Substitutions in a minibinder directed at a HIT family protein

The site on this HIT family protein from the Terrabacteria group poses a problem of mixed chemistry. Its strands offer backbone hydrogen-bonding groups, while its nonpolar side chains lie among lysines, histidines and an arginine. A binder, here 70 residues long, has to cover the nonpolar surface without stranding polar groups away from water. All structures and binding effects described here are inferred by computation, and none is measured.

Target sequence: MAIVFLNKYPSLYGYVLVCPKEHREMVTGDFSPDEYLALQRVVYQIGEAVRKSVPAERVYILSLGSQQGNKHVHWHIAPLPPGVPFEDQQLAALSVNNGILDLSDEEMAAMADQIRANIEGL

Starting binder sequence: GKEELVEAHGEDYDEFIPDEAVDAFLEAIKDKGVSEEDLLDEFDKWLVRNYPGHVAAYVPDNGKFYLPNQ

Computed backbone of the complex, before any changes:
């Protein structure tokens, strides 16, 4: 039903995407109520795994729907670390304009392993 | 086939799926008897096994996440 992967251009440690496996372009219009709620249960479970895996004062969960050139809808799960100034929270913290983390393959693997361990603990 | 994998994942995941992934997957399974209707699920599992950035896949058949070390 869904795939979970690390954002390739993460502005935050532990920033993951949850994508429905099937191509859907309209939130909520391309989902039945039951499909939507089943997907949101997955988003909840991954949100908890991420929250437990990194230092997070807040967690942002959002879908911006589809975009021309990126039509497959997906959910962002973005943990905000402690100490981020007010003006840099929310959408500012998610923006690639504020910087992209340069994660090595080893760092990405370690982060993924941490999240997986907290998925198994659910 | 390949075109279905590209449409489902490649077009919307170009920034997140390695460029070679679809061709590498199809080569890896060419002698394994994977049916067309199973390709999307098998591709997601294969990505989870082969790329560190792919954390998990959710397969509703058993109500559990597919993880690379099972």
């Amino acid at each position: 039903m869904a795939i979970v992967f690390l954002n390739k251009y993460p502005s935050l440690y532990g920033y993951v995407l949850v994508c429905p496996k099937e191509h859907r372009e309209m939130v909520t219009g391309d989902f039945s109520p039951d499909e939507y709620l089943a997907l949101q249960r997955v988003v909840y479970q991954i949100g908890e795994a991420v929250r437990k895996s990194v230092p997070a004062e807040r967690v942002y969960i959002l879908s911006l729907g589809s975009q021309q050139g990126n039509k497959h809808v997906h959910w962002h799960i973005a943990p905000l670390p402690p100490g981020v100034p007010f003006e840099d929270q929310q959408l500012a913290a998610l923006s690639v304009n504020n910087g992209i983390l340069d994660l090595s393959d080893e760092e990405m693997a370690a982060m993924a392993d941490q999240i997986r361990a907290n998925i198994e603990g659910l | 086939g390949k075109e279905e994998l590209v449409e489902a994942h490649g077009e919307d995941y170009d920034e997140f799926i390695p460029d070679e992934a679809v061709d590498a997957f199809l080569e890896a399974i060419k002698d394994k008897g994977v049916s067309e209707e199973d390709l999307l699920d098998e591709f997601d599992k294969w990505l989870v096994r082969n790329y560190p950035g792919h954390v998990a896949a959710y397969v509703p058949d058993n109500g559990k996440f597919y993880l690379p070390n099972q």

In the starting model, binder residues 53 to 58 run alongside the target's first strand, sharing backbone hydrogen bonds with it. Binder Tyr13 and Phe16 rest against the target's strands, while Phe65 and Pro68 meet its helices. Substitutions always refer to the binder, and each trial is made on and compared with the current lead, the best design up to that point.

Trial 1. Grafting Leu40Ile + Tyr58Phe onto the starting design is predicted to leave its grip on the target about the same. In the binder's third helix, Leu40 lies against target Lys21, while the strand residue Tyr58 bonds through its backbone to target Met1 and Ala2 and touches Val42. The variant cannot be placed reliably, so its contacts are unknown. Neither substitution is kept.

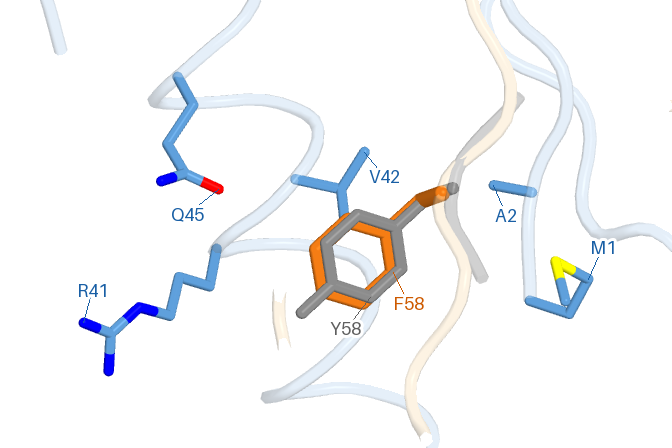
Tyr58Phe with target Met1, Ala2 and Val42, showing the old side chain in gray, the new one in orange and target residues in blue. Dashes in these pictures mark polar contacts in a single prediction; the text goes by what most predictions agree on, which may be fewer bonds.

Trial 2. Following Gly10Lys, predicted binding is essentially unaltered. Neither glycine nor lysine makes a lasting contact with the target from this position in the first helix. Nearby, binder Asp12 gains target His23 and Tyr13 gains target Ile3, which binder His54 releases. These shifts bring no net advantage, and Gly10 stays.

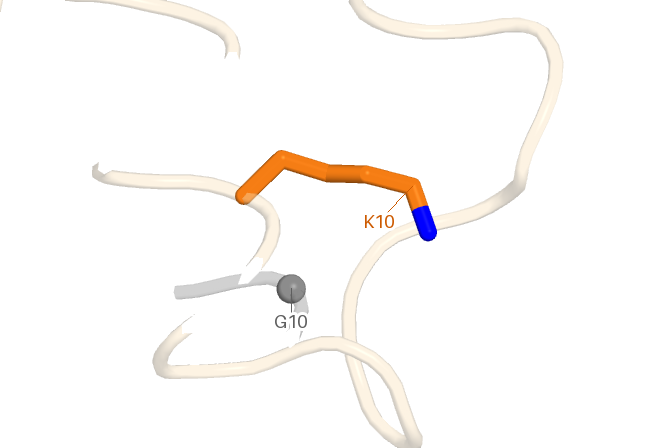
Gly10Lys, with no target residue near enough to draw.

Trial 3. The modelled interaction between the target and the Tyr51Val variant is largely unaffected. Binder Tyr51 sits in a loop and only grazes target Arg116, so its ring probably contributes little there. The variant's placement is too uncertain to confirm this, and tyrosine is retained.

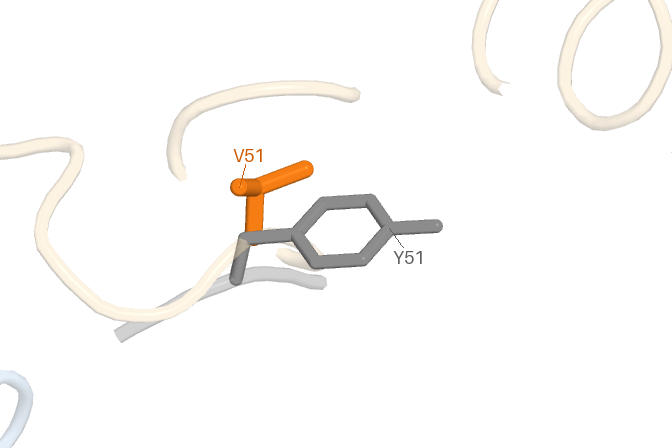
Tyr51Val, with no target residue within drawing range.

Trial 4. Once Glu15Asp is made, the predicted interaction is preserved much as in the current lead. Binder Glu15, a loop residue, has only marginal contact with target Lys8 and Tyr9, and aspartate keeps its charge on a shorter side chain. No dependable structure shows where the aspartate lies, and it is not adopted.

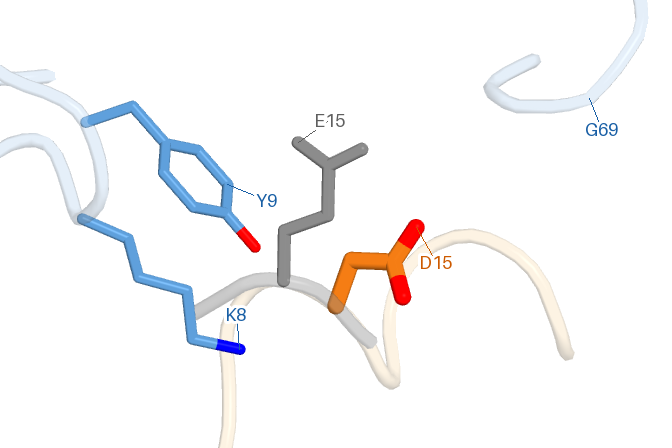
Glu15Asp with target Lys8, Tyr9 and Gly69.

Trial 5. Checked computationally, Tyr13Trp + His54Met looks neutral for binding. In the first helix, tryptophan keeps the tyrosine's contacts with target Cys19 and His72, reaches Ile3 and hydrogen-bonds to His72. In the loop, binder Met54 retains target Phe5 and the backbone bond to Arg116 but loses Ile3. Binder Asp44 gains a salt bridge to target Lys21, while Leu40 loses touch with that lysine. Gains and losses may cancel, and the pair is set aside.

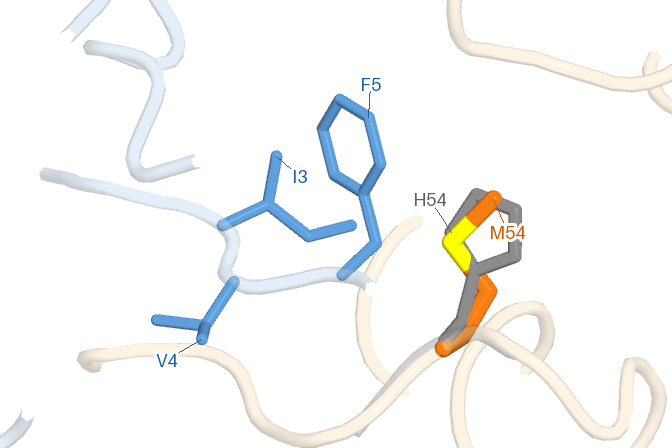
His54Met with target Ile3, Val4 and Phe5.

Trial 6. Grafting Tyr58Phe alone onto the current lead leaves its computed grip about unchanged. Phenylalanine reproduces the backbone bonds to target Met1 and Ala2 and the contacts with Met1 and Val42, although binder Phe16 loses target Leu17. The hydroxyl therefore seems dispensable in this design, but removing it gains nothing, and Tyr58 stays.

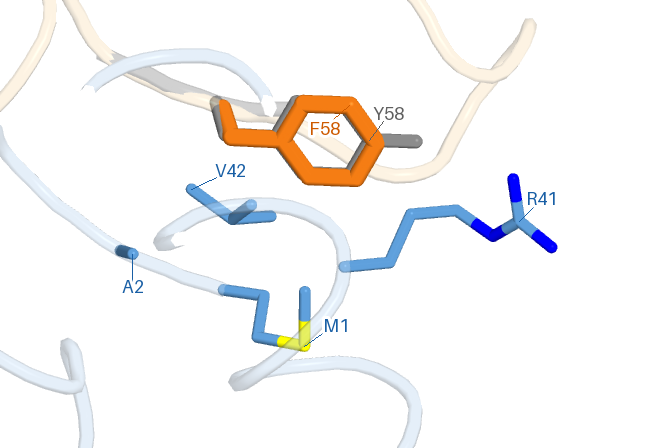
Tyr58Phe with target Met1, Ala2, Arg41 and Val42.

Trial 7. Following Tyr13Phe, predicted binding is enhanced. The ring still meets target Cys19 and His72 and now also touches Phe5, plausibly because it settles more easily into this largely nonpolar patch without a hydroxyl. Binder Ile17 also reaches target Phe5, His54 forms a backbone bond with target Leu6, and Ala56 comes against target Val4. Binder Leu40 and Asp41 both let go of target Lys21, yet the variant becomes the current lead.

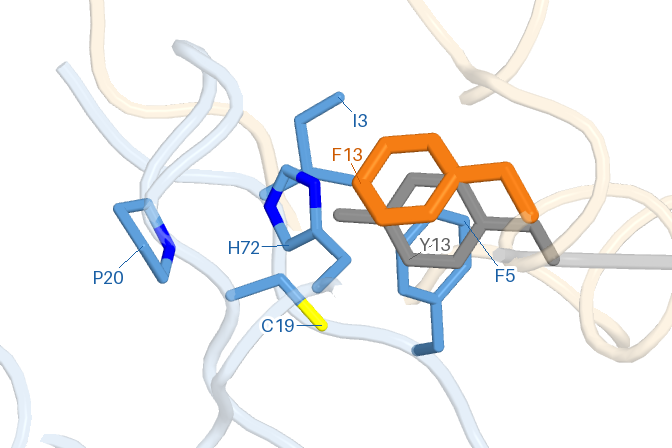
Tyr13Phe with target Ile3, Phe5, Cys19 and His72.

Trial 8. The predicted interaction between the target and the Ala56Gln variant suffers severely. On the binder's strand, Ala56 nestles against target Val4 and makes backbone hydrogen bonds to Val4 and Arg116. A long polar side chain may be hard to house beside this pairing, though the variant yields no reliable complex in which to check. It is discarded.

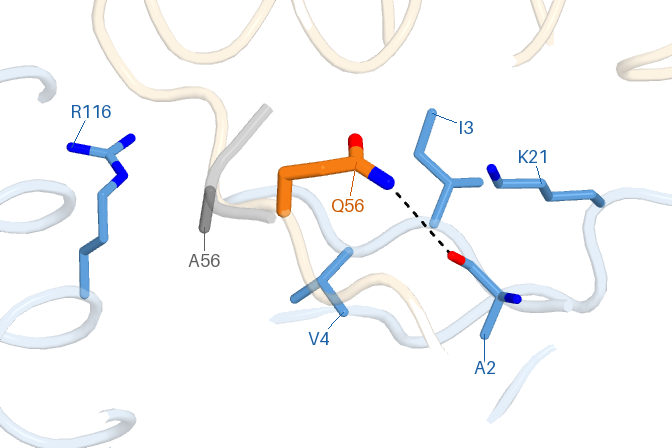
Ala56Gln with target Ile3, Val4 and Arg116.

Trial 9. Once Pro68Asp is made, the modelled interaction is undermined. Near the binder's C-terminus, Pro68 rests against target Arg116. Aspartate could in principle form a salt bridge with that arginine, but it makes no persistent target contact at all. The proline ring, which both offers nonpolar surface and restrains the loop, appears more useful than a complementary charge, and it is retained.

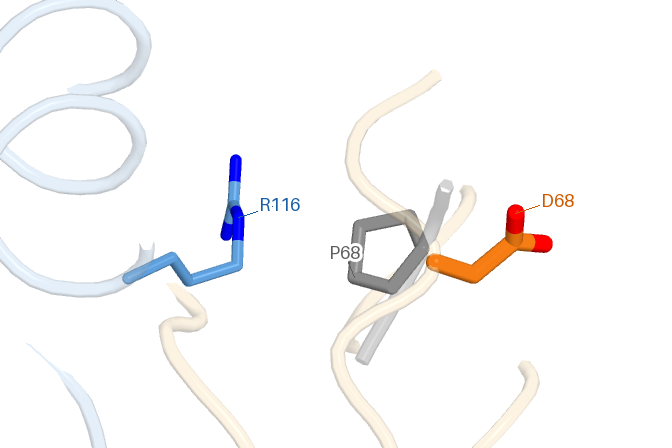
Pro68Asp with target Arg116.

Trial 10. On computational assessment, Ile17Asn + Val55Ile looks like a major downgrade. Both loop residues touch target Phe5 in the current lead, where Val55 also meets Ile3 and bonds through its backbone to Arg116. Asparagine makes one contact polar, and isoleucine may crowd the other. The variant has no trustworthy placement and the two effects cannot be separated, so both substitutions are dropped.

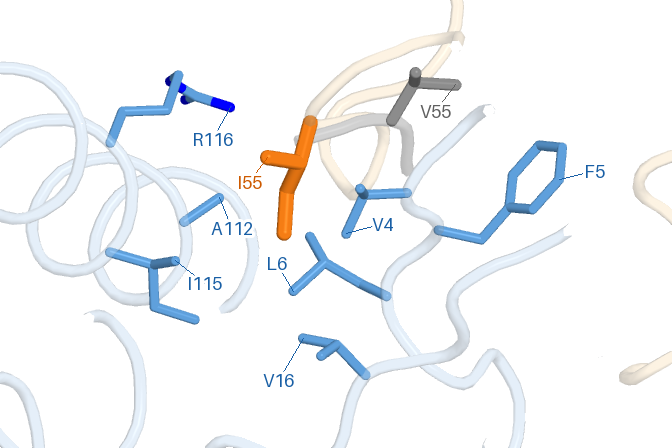
Val55Ile, laid onto the earlier design's pose, with target Val4, Phe5, Leu6 and Arg116.

Trial 11. Grafting Gly63Asn onto the current lead is predicted to loosen its grip greatly. Binder Gly63 only brushes target Met1, and the variant cannot be positioned with confidence, so contacts do not explain the loss. The loop may need a backbone conformation, or a close approach, that glycine permits most easily. Gly63 is kept.

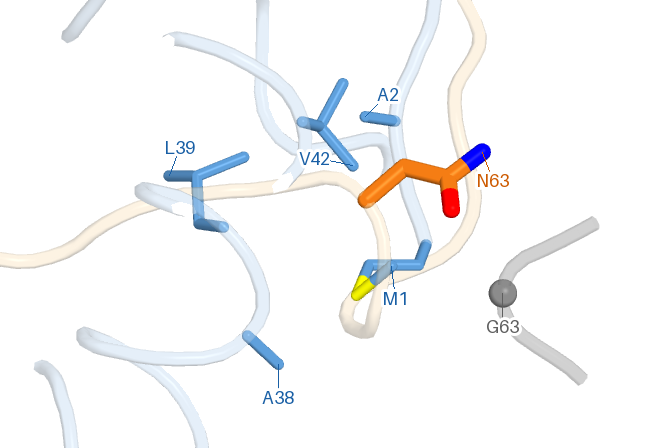
Gly63Asn, superimposed on the earlier design's pose, with target Met1, Ala2 and Val42.

Trial 12. Following Phe16Tyr + Ala56Val, computed binding is enhanced. Binder Tyr16 keeps the loop's contacts with target Phe5 and Leu17 and adds Lys8. Binder Val56 preserves the backbone bonds to target Val4 and Arg116 while extending its side-chain contact from Val4 to Leu6 and Ile115. Valine favors strands and seems to fill this nonpolar recess better than alanine, but neither substitution can be credited alone. Binder Asp12 also trades target Asn70 and Lys71 for His23. Both substitutions enter the current lead.

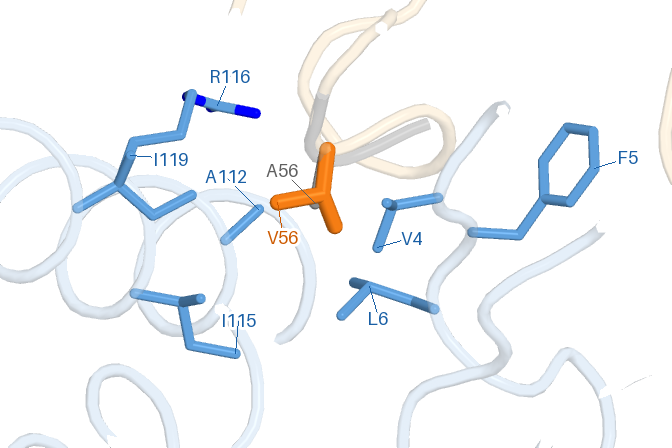
Ala56Val with target Val4, Leu6, Ile115 and Arg116.

Trial 13. The interaction between the target and the Ile17Thr variant is predicted to suffer heavily. Threonine is branched like isoleucine but smaller and more polar, so it would cover target Phe5 less well. No reliable structure tests that inference, although it agrees with the loss in trial 10, where binder position 17 is also polar. Ile17 remains.

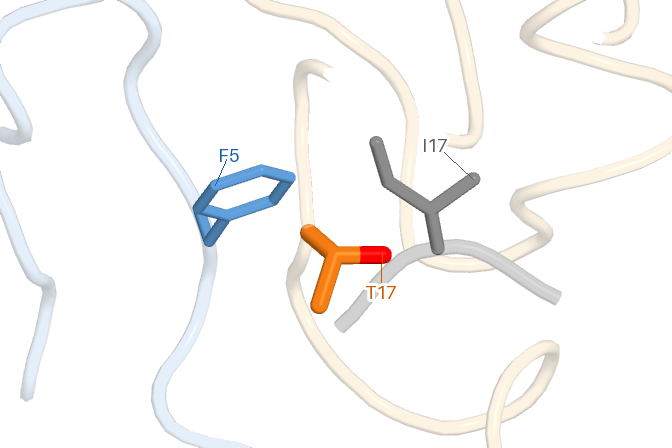
Ile17Thr, placed on the earlier design's pose, with target Phe5.

Trial 14. Once Val56Arg is made, the predicted interaction is badly undermined. Binder Val56 sits among target Val4, Leu6 and Ile115, where arginine would bring bulk and a positive charge close to target Arg116. The variant's position is unresolved, but together with the glutamine result this suggests a recess that excludes long polar side chains. Valine is retained.

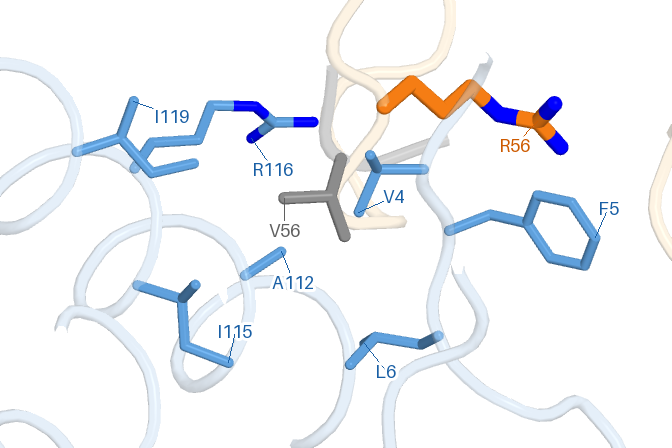
Val56Arg with target Val4, Leu6, Ile115 and Arg116.

Trial 15. Evaluated by computation, Phe13Met looks like a downgrade. In the current lead, binder Phe13 touches target Ile3, Phe5, Lys21 and His72, whereas methionine keeps only Phe5 and His72. Binder Asp12 gains a bond to the backbone of target His72 but no longer lies against His23. A flexible chain apparently covers this patch less well than a flat ring, and it is not adopted.

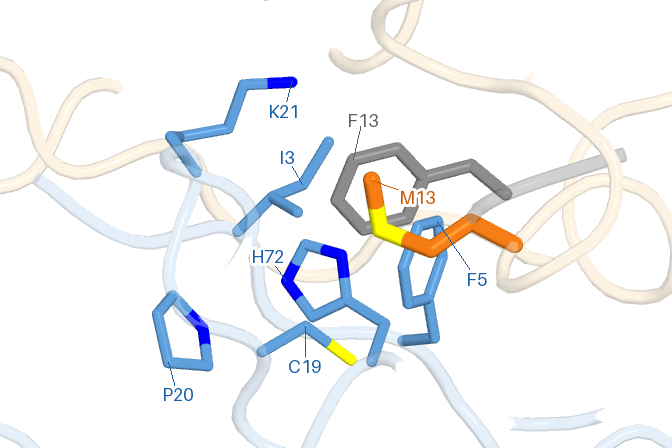
Phe13Met with target Ile3, Phe5, Lys21 and His72.

Trial 16. Grafting Phe13Leu onto the current lead loosens its predicted grip. Leucine meets target Cys19 and His72 but gives up Ile3, Phe5 and Lys21, and binder Asp12 loses its hydrogen bond to target His23. As with methionine, nonpolar character alone seems insufficient without the breadth of an aromatic ring. Phe13 stays.

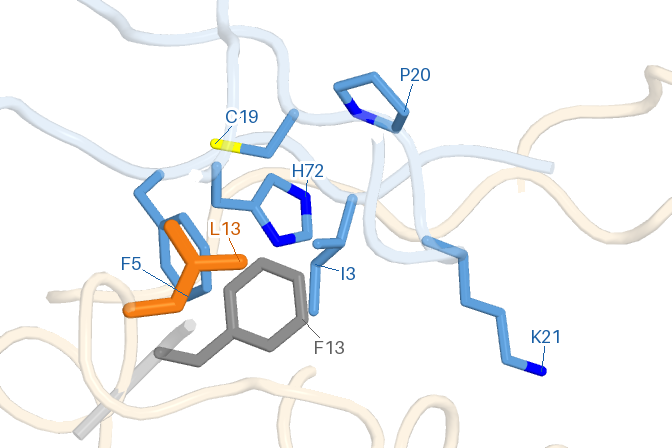
Phe13Leu with target Ile3, Phe5, Cys19 and His72.

Trial 17. Following Leu47Tyr + Pro68Arg, modelled binding is sharply reduced. Binder Leu47, in the third helix, makes only glancing contact with target Ile3, while Pro68 leans on target Arg116. Tyrosine adds bulk, and arginine removes the proline ring while setting like charges close together. Either could be responsible, and no credible complex emerges to distinguish them. Both are rejected.

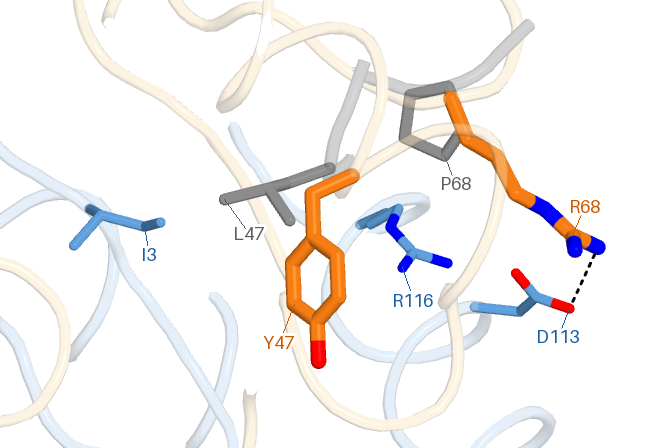
Leu47Tyr + Pro68Arg with target Ile3, Asp113 and Arg116.

Trial 18. The predicted interaction between the target and the Asp44Leu variant benefits greatly. In the current lead, binder Asp44 forms a salt bridge from the third helix to target Lys21. Leucine sacrifices that bridge, keeps contact with the lysine and also covers target Ile3. Burying nonpolar surface here is probably worth more than the charge pair, and leucine also favors helices. Elsewhere, binder Tyr16 gains target Cys19 and a hydrogen bond to His74, and the backbone of binder Ile17 bonds to target Lys8. This variant becomes the current lead.

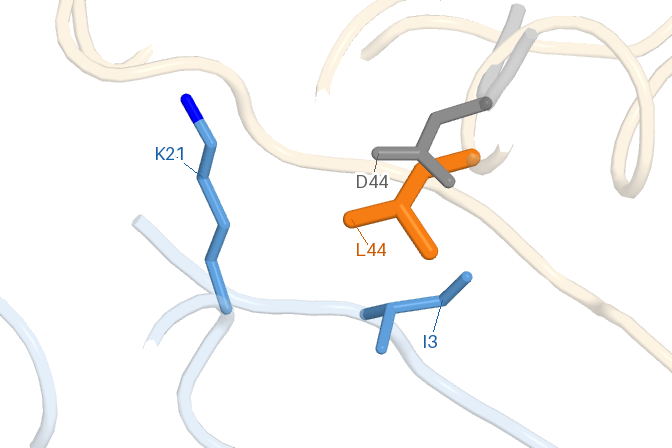
Asp44Leu with target Ile3 and Lys21.

Trial 19. Once Leu67Ile is made, the computed interaction is preserved at about the level of the current lead. Both isomers touch target Arg116 from the binder's C-terminal loop, and isoleucine also reaches target Leu122. The extra contact brings no evident gain, so Leu67 is kept.

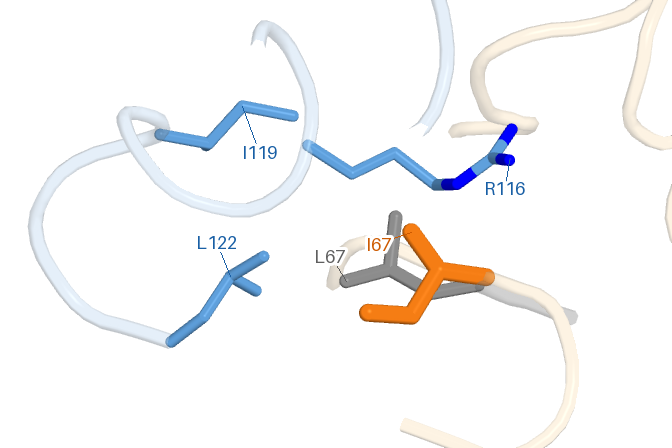
Leu67Ile with target Arg116, Ile119 and Leu122.

The best design overall is that of trial 18, which carries Tyr13Phe + Phe16Tyr + Asp44Leu + Ala56Val. It is predicted to bind far better than the starting design, and its interface is modelled with confidence.

Final binder sequence: GKEELVEAHGEDFDEYIPDEAVDAFLEAIKDKGVSEEDLLDEFLKWLVRNYPGHVVAYVPDNGKFYLPNQ

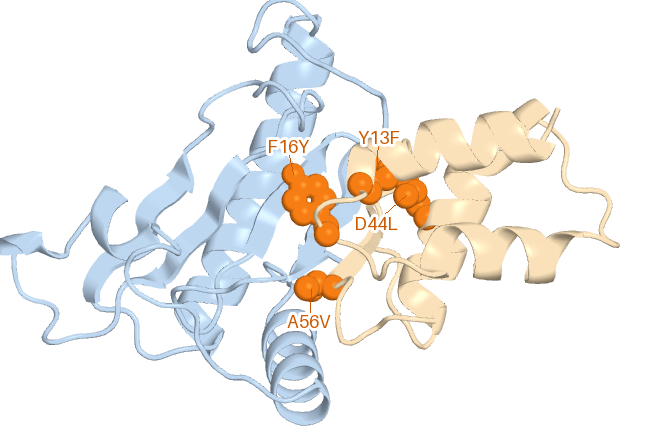
The whole final complex, with the target in pale blue, the binder in pale orange and side chains that differ from the start as orange spheres.

The predictions favor a binder that pairs its backbone with the target's first strand and covers the nonpolar surface around it. Binder residues 54 to 59 supply that pairing, with a compact nonpolar side chain at position 56 to fit among target Val4, Leu6 and Ile115. Over target Ile3, Phe5, Cys19 and His72, phenylalanine is preferred at binder position 13, supported by isoleucine at 17 against Phe5. Binder Tyr16 adds ring contact and hydrogen bonds to target Asn70 and His74, although its benefit is seen only together with Val56. At binder position 44, leucine against target Ile3 and Lys21 is strongly favored over aspartate. Along the target's helices, binder Phe65, never varied here, covers Ile46 and Ile119, while Pro68 rests on Arg116.

The predictions disfavor long polar side chains at binder position 56, polar residues at 17, methionine or leucine in place of the ring at 13, and asparagine in place of Gly63. They also caution against choosing an acid simply because a target lysine or arginine is near, since nonpolar residues fare better than aspartate at both 44 and 68.